Shaping a minibinder for a Rap1a immunity protein domain

An arginine projects from a helix of the target, offering a binder both a positive charge and a long stem to lean against. Around it lies a mostly helical surface of hydrophobic, polar and acidic side chains. The target is a Rap1a immunity protein domain-containing protein from Pseudomonadota, and the starting design is a 90-residue minibinder that meets it mainly with beta strands.

The target sequence is: MNPSHRLLCALALPWLLLPAAAAANDFPTAERVIYVQECMRTHPGPHFEMINKCSCAVDAMASEVPFDDYVGMTTVVNAMSIGGERGGALRDNESVKPQIKRYRELETKVHKACFINDSK

The starting binder is: GSNEIKFAEDNIYVWAKKYEEGVVTMEVLGLDDDGKIAGIAHIIISPEFYELLRKNPREILEKKLVKAKNPEIIEKIPEKAIEKLLELMQ

Backbone model:
Amino acid sequence: MNPSHRLLCALALPWLLLPAAAAANDFPTAERVIYVQECMRTHPGPHFEMINKCSCAVDAMASEVPFDDYVGMTTVVNAMSIGGERGGALRDNESVKPQIKRYRELETKVHKACFINDSK
Amino acid sequence: GSNEIKFAEDNIYVWAKKYEEGVVTMEVLGLDDDGKIAGIAHIIISPEFYELLRKNPREILEKKLVKAKNPEIIEKIPEKAIEKLLELMQ
Repeated sequence: MNPSHRLLCALALPWLLLPAAAAANDFPTAERVIYVQECMRTHPGPHFEMINKCSCAVDAMASEVPFDDYVGMTTVVNAMSIGGERGGALRDNESVKPQIKRYRELETKVHKACFINDSK
Repeated sequence: GSNEIKFAEDNIYVWAKKYEEGVVTMEVLGLDDDGKIAGIAHIIISPEFYELLRKNPREILEKKLVKAKNPEIIEKIPEKAIEKLLELMQ
């Protein structure tokens, strides 16, 4: 005698029919390729080995952050490479430091997970 | 270097890089007078857009935005940075 059981099953069915959200292609293909090329340039090694490792890294990065966050972090980090007094002022800027820290921590994490050596 | 632009003027920071295939990535960071982030632009330009870019640089940069926070920052890019970008893409 379970009339309430049949009602509960009916209410749950629409939720079970929701498709699993497909992983969006949030990082554009061109961006993933650019990342791999830069990663391979800065981490020399056997060609196909480094293709595999650097692809692992960008895939891991894309699974951890939205593309918008990636762009925000890389834009700030790349701006820091500008030398002289203006680059120094940016490095000391309290509003941009969290983005730099977040990116460096994220990159270290995915490189370690993908066996990329970041020494010097 | 010959494949990079690193430029800063008036709270605008521009970094651009040309890859072996001739594709250029350009990143623009703008700060406000308090040093806070006021704008970010990330742009990818294929070499076949060079002539269009030369004629209408800021219009093409806006069309080739991959992502932006406050895309009006493109109007604030110094003319010298535009000149260097065109030299990089030649």

All the structures and effects on binding described here are computed predictions, and none comes from a laboratory measurement. Each mutant is made from the best binder so far, called the template, and compared with it.

Is L29G+I37R+I40V an upgrade? No, it is predicted to be a large downgrade. In the template, Leu29 on the third strand rests against the target's Val76 and Leu90, Ile37 in a loop meets Val96, and Ile40 on the fourth strand covers Thr75. The mutant cannot be placed reliably on the target. Shrinking two hydrophobic side chains and charging another probably undoes this patch, though the blame cannot be divided among them.

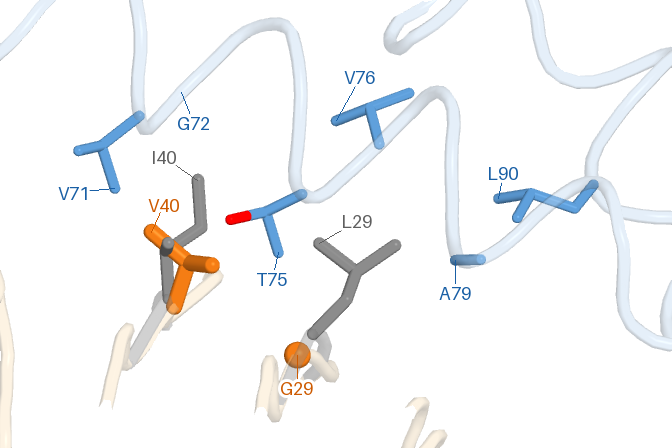
I40V and L29G are overlaid on the template's pose, with old side chains in gray, new ones in orange, and target residues including Thr75, Val76 and Leu90 in blue. In every panel, a dashed line is a polar contact in that particular model; the description keeps to bonds found in a majority of the models.

How should D10W+Y13D+Y19H rank against the template? Below it, in predicted binding. The binder's Tyr13, on the second strand, lies against the target's Ala79, Ile82, Arg86 and Leu90 and hydrogen bonds to the Arg86 backbone. Tyr19, on the same strand, meets the target's Ile34, while the loop residue Asp10 only grazes Arg86. Lost tyrosine packing is a plausible cause, but the mutant has no dependable pose to check.

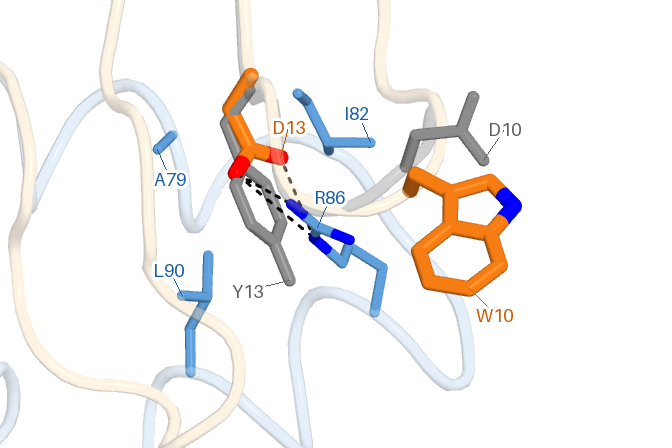
Y13D and D10W are shown with the target's Ala79, Ile82, Arg86 and Leu90.

Is the binder improved by Y13D+W15H+G35M? It appears not; predicted binding stays about the same, and the template stands. Asp13 still touches the target's Ala79 and Ile82 and swaps the backbone hydrogen bond for a salt bridge with Arg86, although both it and the binder's Leu29 lose touch with Leu90. His15 leans on the target's Asn78 as the tryptophan does, and Met35 keeps a loop backbone hydrogen bond to Asn93. The new charge pair may offset the lost packing. Evidently Y13D can be tolerated, at least in this company.

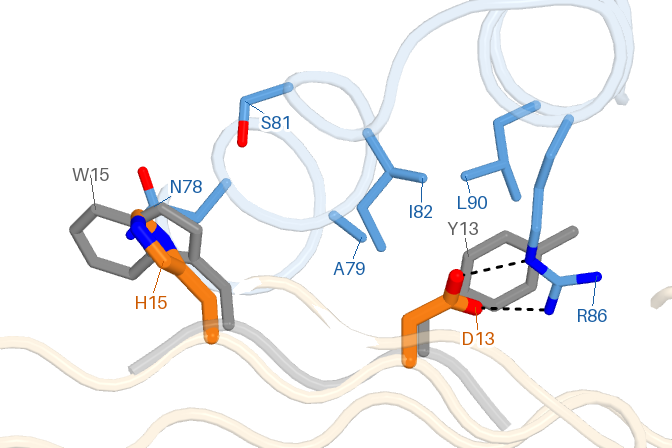
Y13D and W15H appear beside the target's Asn78, Ala79, Ile82 and Arg86.

Does H42N weaken binding? Yes, it is predicted to. His42, on the binder's fourth strand, hydrogen bonds to the target's Glu31 and nestles against Glu31 and Val71. Asparagine can also donate a hydrogen bond, but may lack the reach and flat surface of the ring. No reliable bound arrangement emerges.

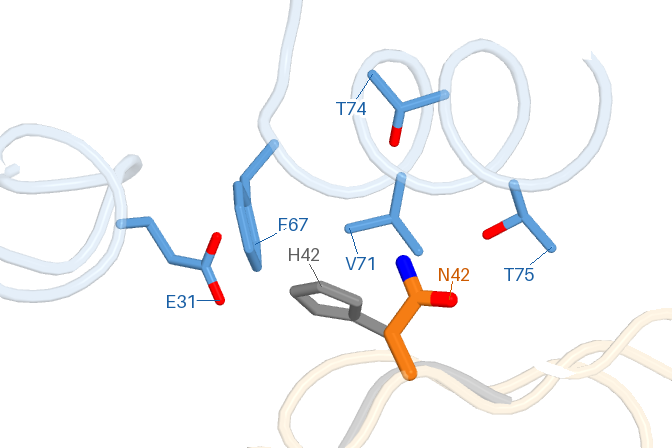
H42N is overlaid on the template's pose near the target's Glu31, Phe67 and Val71.

Is V28H an upgrade? No, the prediction is a steep downgrade, with no settled placement on the target. Val28, on the binder's third strand, only brushes the target's Thr75, so its contacts do not explain this. Neighboring side chains on a strand point opposite ways, and this one may support the binder's own fold.

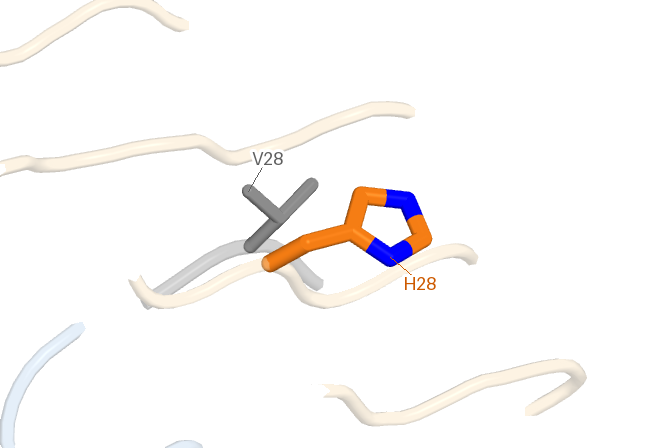
V28H is shown with no target residue close enough to draw.

Where does L29Y rank against the template? Far below it, in modelled binding. The binder's Leu29 fits against the target's Val76 and Leu90, whereas the tyrosine mutant finds no convincing pose. A rigid ring with a polar tip is probably too much for that hydrophobic space.

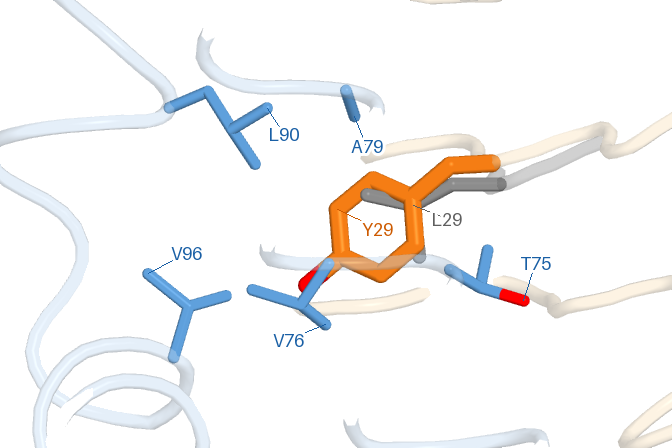
L29Y is shown among the target's Thr75, Val76, Ala79, Leu90 and Val96.

Does K67A improve the binder? Apparently not; computed binding hardly moves, and the change is not kept. Lys67, on the fifth strand, lies along the target's Asp68 and Val71 and forms a salt bridge with Asp68. Alanine gives up Asp68 and touches the target's Phe67 and Val71. Elsewhere, the binder's Lys36 and Ile40 pick up Ser95 and Gly72 respectively, while His42 loses its packing against Glu31. The salt bridge seems dispensable, or at least easily compensated.

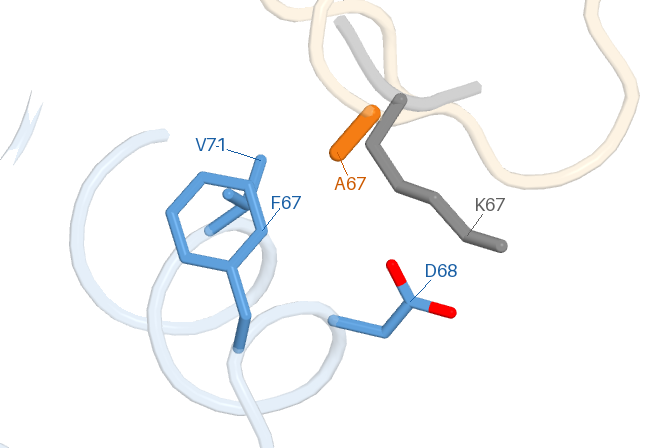
K67A is drawn with the target's Phe67, Asp68 and Val71.

Does A8L+L29M+G35E weaken binding? No, predicted binding looks unaffected, so the template stays. Met29 retains the target's Val76 and Leu90, suggesting that a flexible hydrophobic chain fits where tyrosine does not. Leu8, on the first strand, still touches Arg86 but loses Ile82 and alanine's backbone hydrogen bond to Arg86. Glu35 preserves the backbone bond to Asn93. The binder's Tyr13 also lets go of Arg86, and Tyr19 of Ile34, while Ile37 gains a backbone hydrogen bond to the target's Ser95.

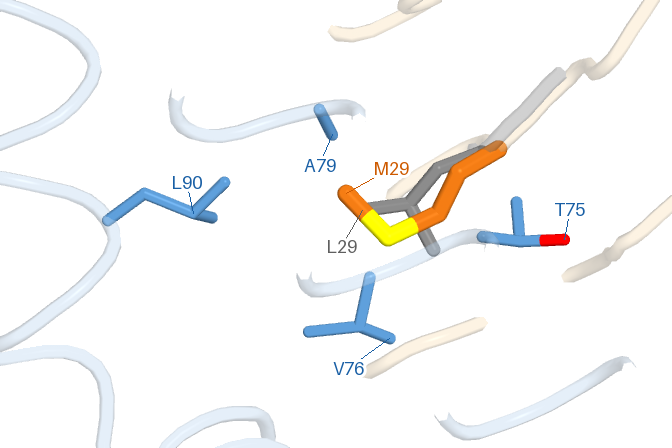
L29M is shown beside the target's Thr75, Val76, Ala79 and Leu90.

Is K17D an upgrade? No, it is a predicted downgrade, with an uncertain pose. Lys17, on the binder's second strand, forms a salt bridge with the target's Glu38 but also sits near the positive Arg41. Aspartate could in principle pair with that arginine, yet it is short and would repel Glu38. The pairing with the glutamate seems to matter more.

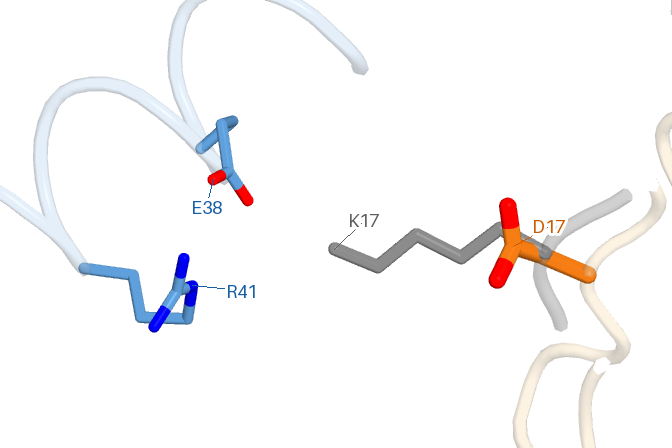
K17D appears with the target's Glu38 and Arg41.

How should V14L be ranked? Level with the template in predicted binding, and it is left behind. Valine and leucine at this second-strand position both just skim the target's Ile82, so the interface gains little from the extra carbon.

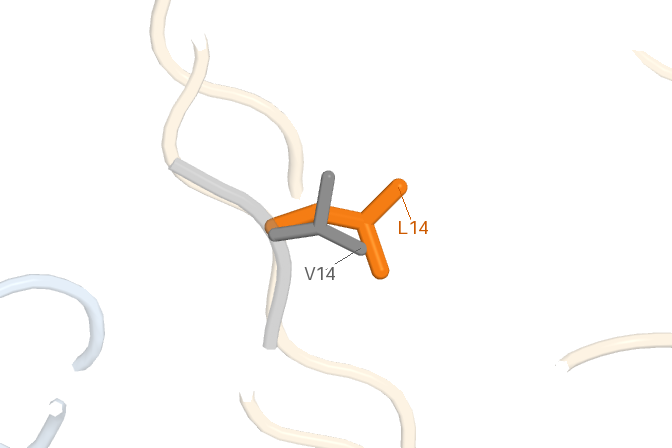
V14L is shown without target residues, as none is near enough to draw.

Is the binder improved by K67M? It appears so; predicted binding strengthens, and this mutant becomes the template. Met67 keeps lysine's packing against the target's Asp68 and Val71 without the salt bridge. Since alanine brings no gain, removing the charge is probably not enough. A long neutral chain may cover Val71 while avoiding the cost of pulling a charged group partly out of water.

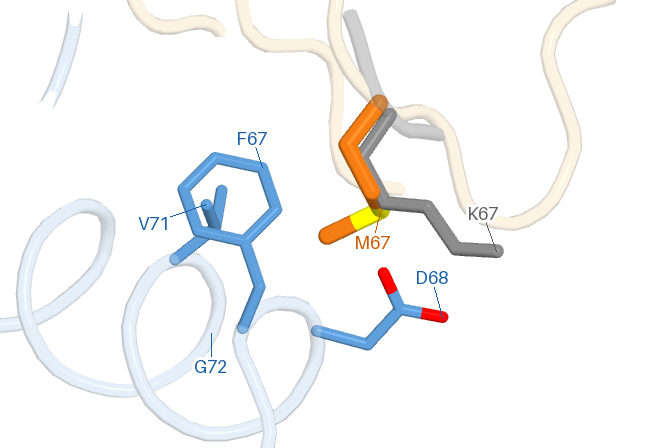
K67M is shown with the target's Phe67, Asp68, Val71 and Gly72.

Does H42T weaken binding? Yes, and severely, according to the prediction. The change removes the ring that hydrogen bonds to the target's Glu31 and rests on Val71, and the complex can no longer be modelled with confidence. Short, branched threonine probably cannot span that gap. Together with H42N, this suggests that polarity alone is insufficient here.

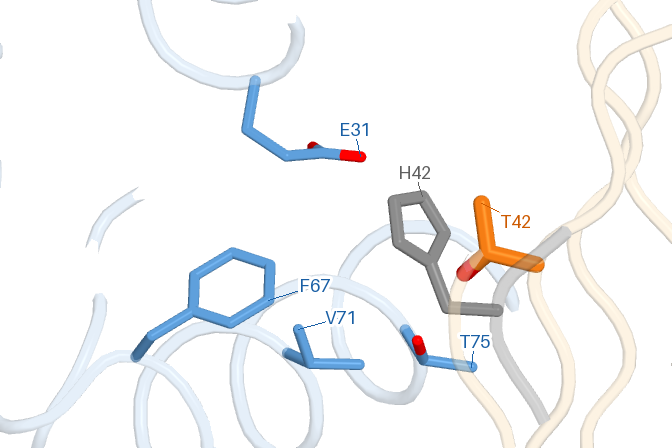
H42T is drawn near the target's Glu31, Phe67, Val71 and Thr75.

Is F7Q an upgrade? No, it is more of a sidegrade in the predictions, and is not carried forward. Either side chain at this first-strand position makes only glancing contact with the target's Ile82. The binder's Ile40 gains a contact with Gly72, to no evident benefit.

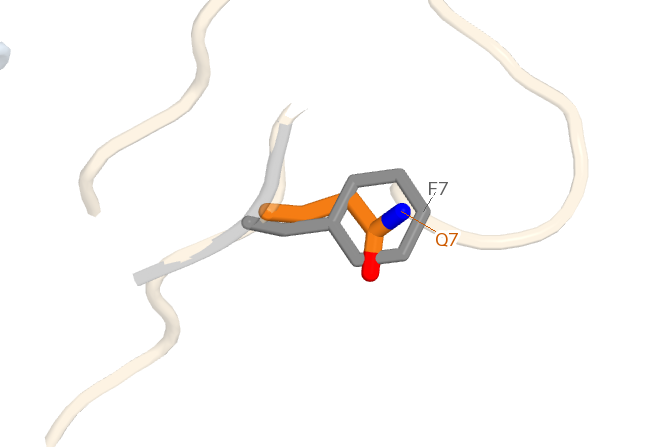
F7Q is shown with no target residue within drawing distance.

How does W15P rank against the template? Far below it in expected binding, with no trustworthy pose. Trp15, on the binder's second strand, lies against the target's Asn78. Histidine is tolerated here in an earlier combination, so the likelier problem is proline itself, which lacks a backbone amide hydrogen and tends to disrupt strands.

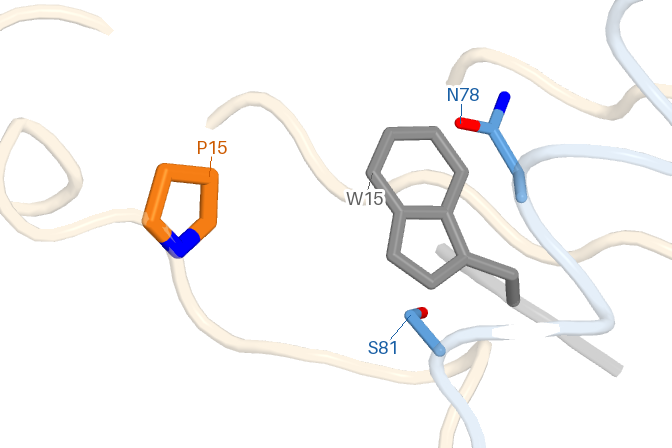
W15P is overlaid on the template's pose beside the target's Asn78 and Ser81.

Does E27N improve the binder? It appears so; modelled binding is stronger, and the change joins K67M in the template. Glu27, on the third strand, hydrogen bonds to the target's Thr74 and Asn78 while resting on Thr75. Asn27 keeps that packing and the Asn78 bond, and bonds to Thr75 in place of Thr74. A short neutral amide, able to both donate and accept hydrogen bonds, may suit this uncharged polar patch better than a carboxylate.

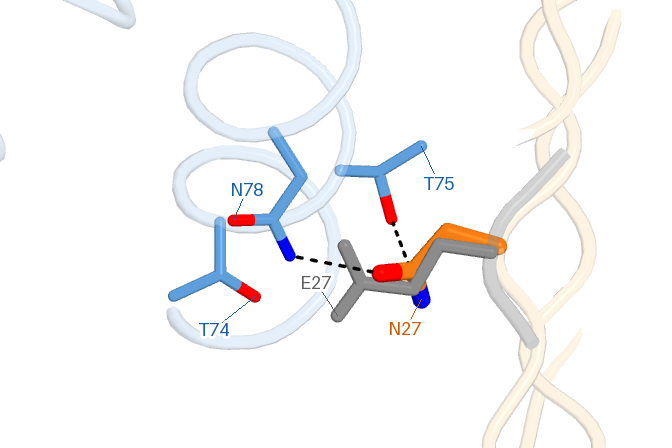
E27N is shown with the target's Thr74, Thr75 and Asn78.

Does I5L+V66M+M67S weaken binding? No, it is predicted to strengthen it, and all three changes are kept. On the fifth strand, Met66 reaches the target's Pro28, whereas valine touches Phe67. Ser67 now sits against the target's Phe67 and Val71 and hydrogen bonds to Asp68, which methionine only leans on. Position 5, on the first strand, has no consistent target contact before or after. The binder's Ile40 gains Gly72, and Tyr13 loses Ala79. The rearranged fifth-strand contacts could explain the gain, but no change is tested alone.

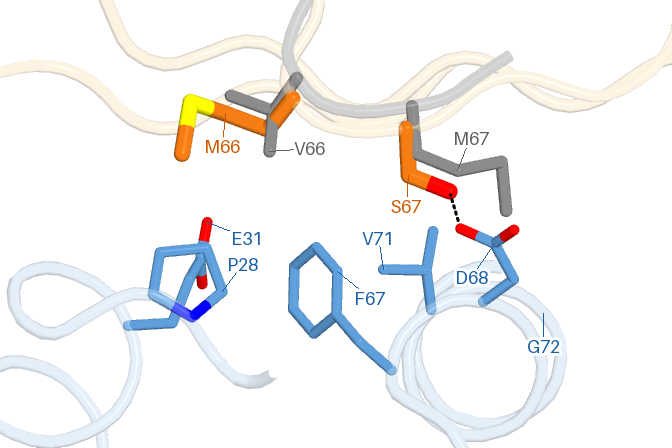
M67S and V66M appear with the target's Pro28, Phe67, Asp68 and Val71.

The best design overall carries I5L+E27N+V66M+K67S relative to the start. It is predicted to bind far better than the starting binder, and its interface is modelled with confidence.

Its sequence is: GSNELKFAEDNIYVWAKKYEEGVVTMNVLGLDDDGKIAGIAHIIISPEFYELLRKNPREILEKKLMSAKNPEIIEKIPEKAIEKLLELMQ

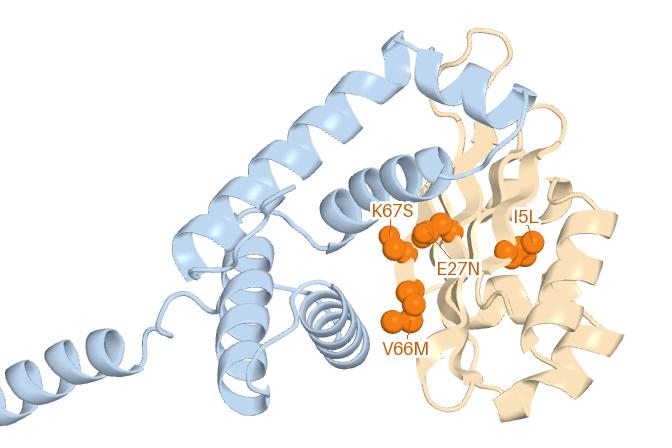
The whole final complex is shown with the target in pale blue, the binder in pale orange, and side chains that differ from the start as orange spheres.

For this target, the predictions favor intact strands carrying a hydrophobic patch alongside well-placed polar groups. Binder position 29 suits leucine, or apparently methionine, against the target's Val76 and Leu90, with the binder's Ile37 and Ile40 covering Val96 and Thr75. The preferred polar partners are histidine at 42 for the target's Glu31, lysine at 17 for Glu38, and asparagine at 27 for Thr75 and Asn78. Position 67 needs no charge: methionine helps, and serine does better still when accompanied by Met66 and Leu5. The area around the target's Arg86 looks more forgiving, accepting tyrosine at binder position 13 or, in one combination, aspartate.

The predictions argue against stripping the hydrophobic patch, crowding position 29 with tyrosine, shortening His42 or reversing the charge at 17. They also disfavor proline at 15 and histidine at 28, probably because the strands must hold their shape to present the side chains that meet the target.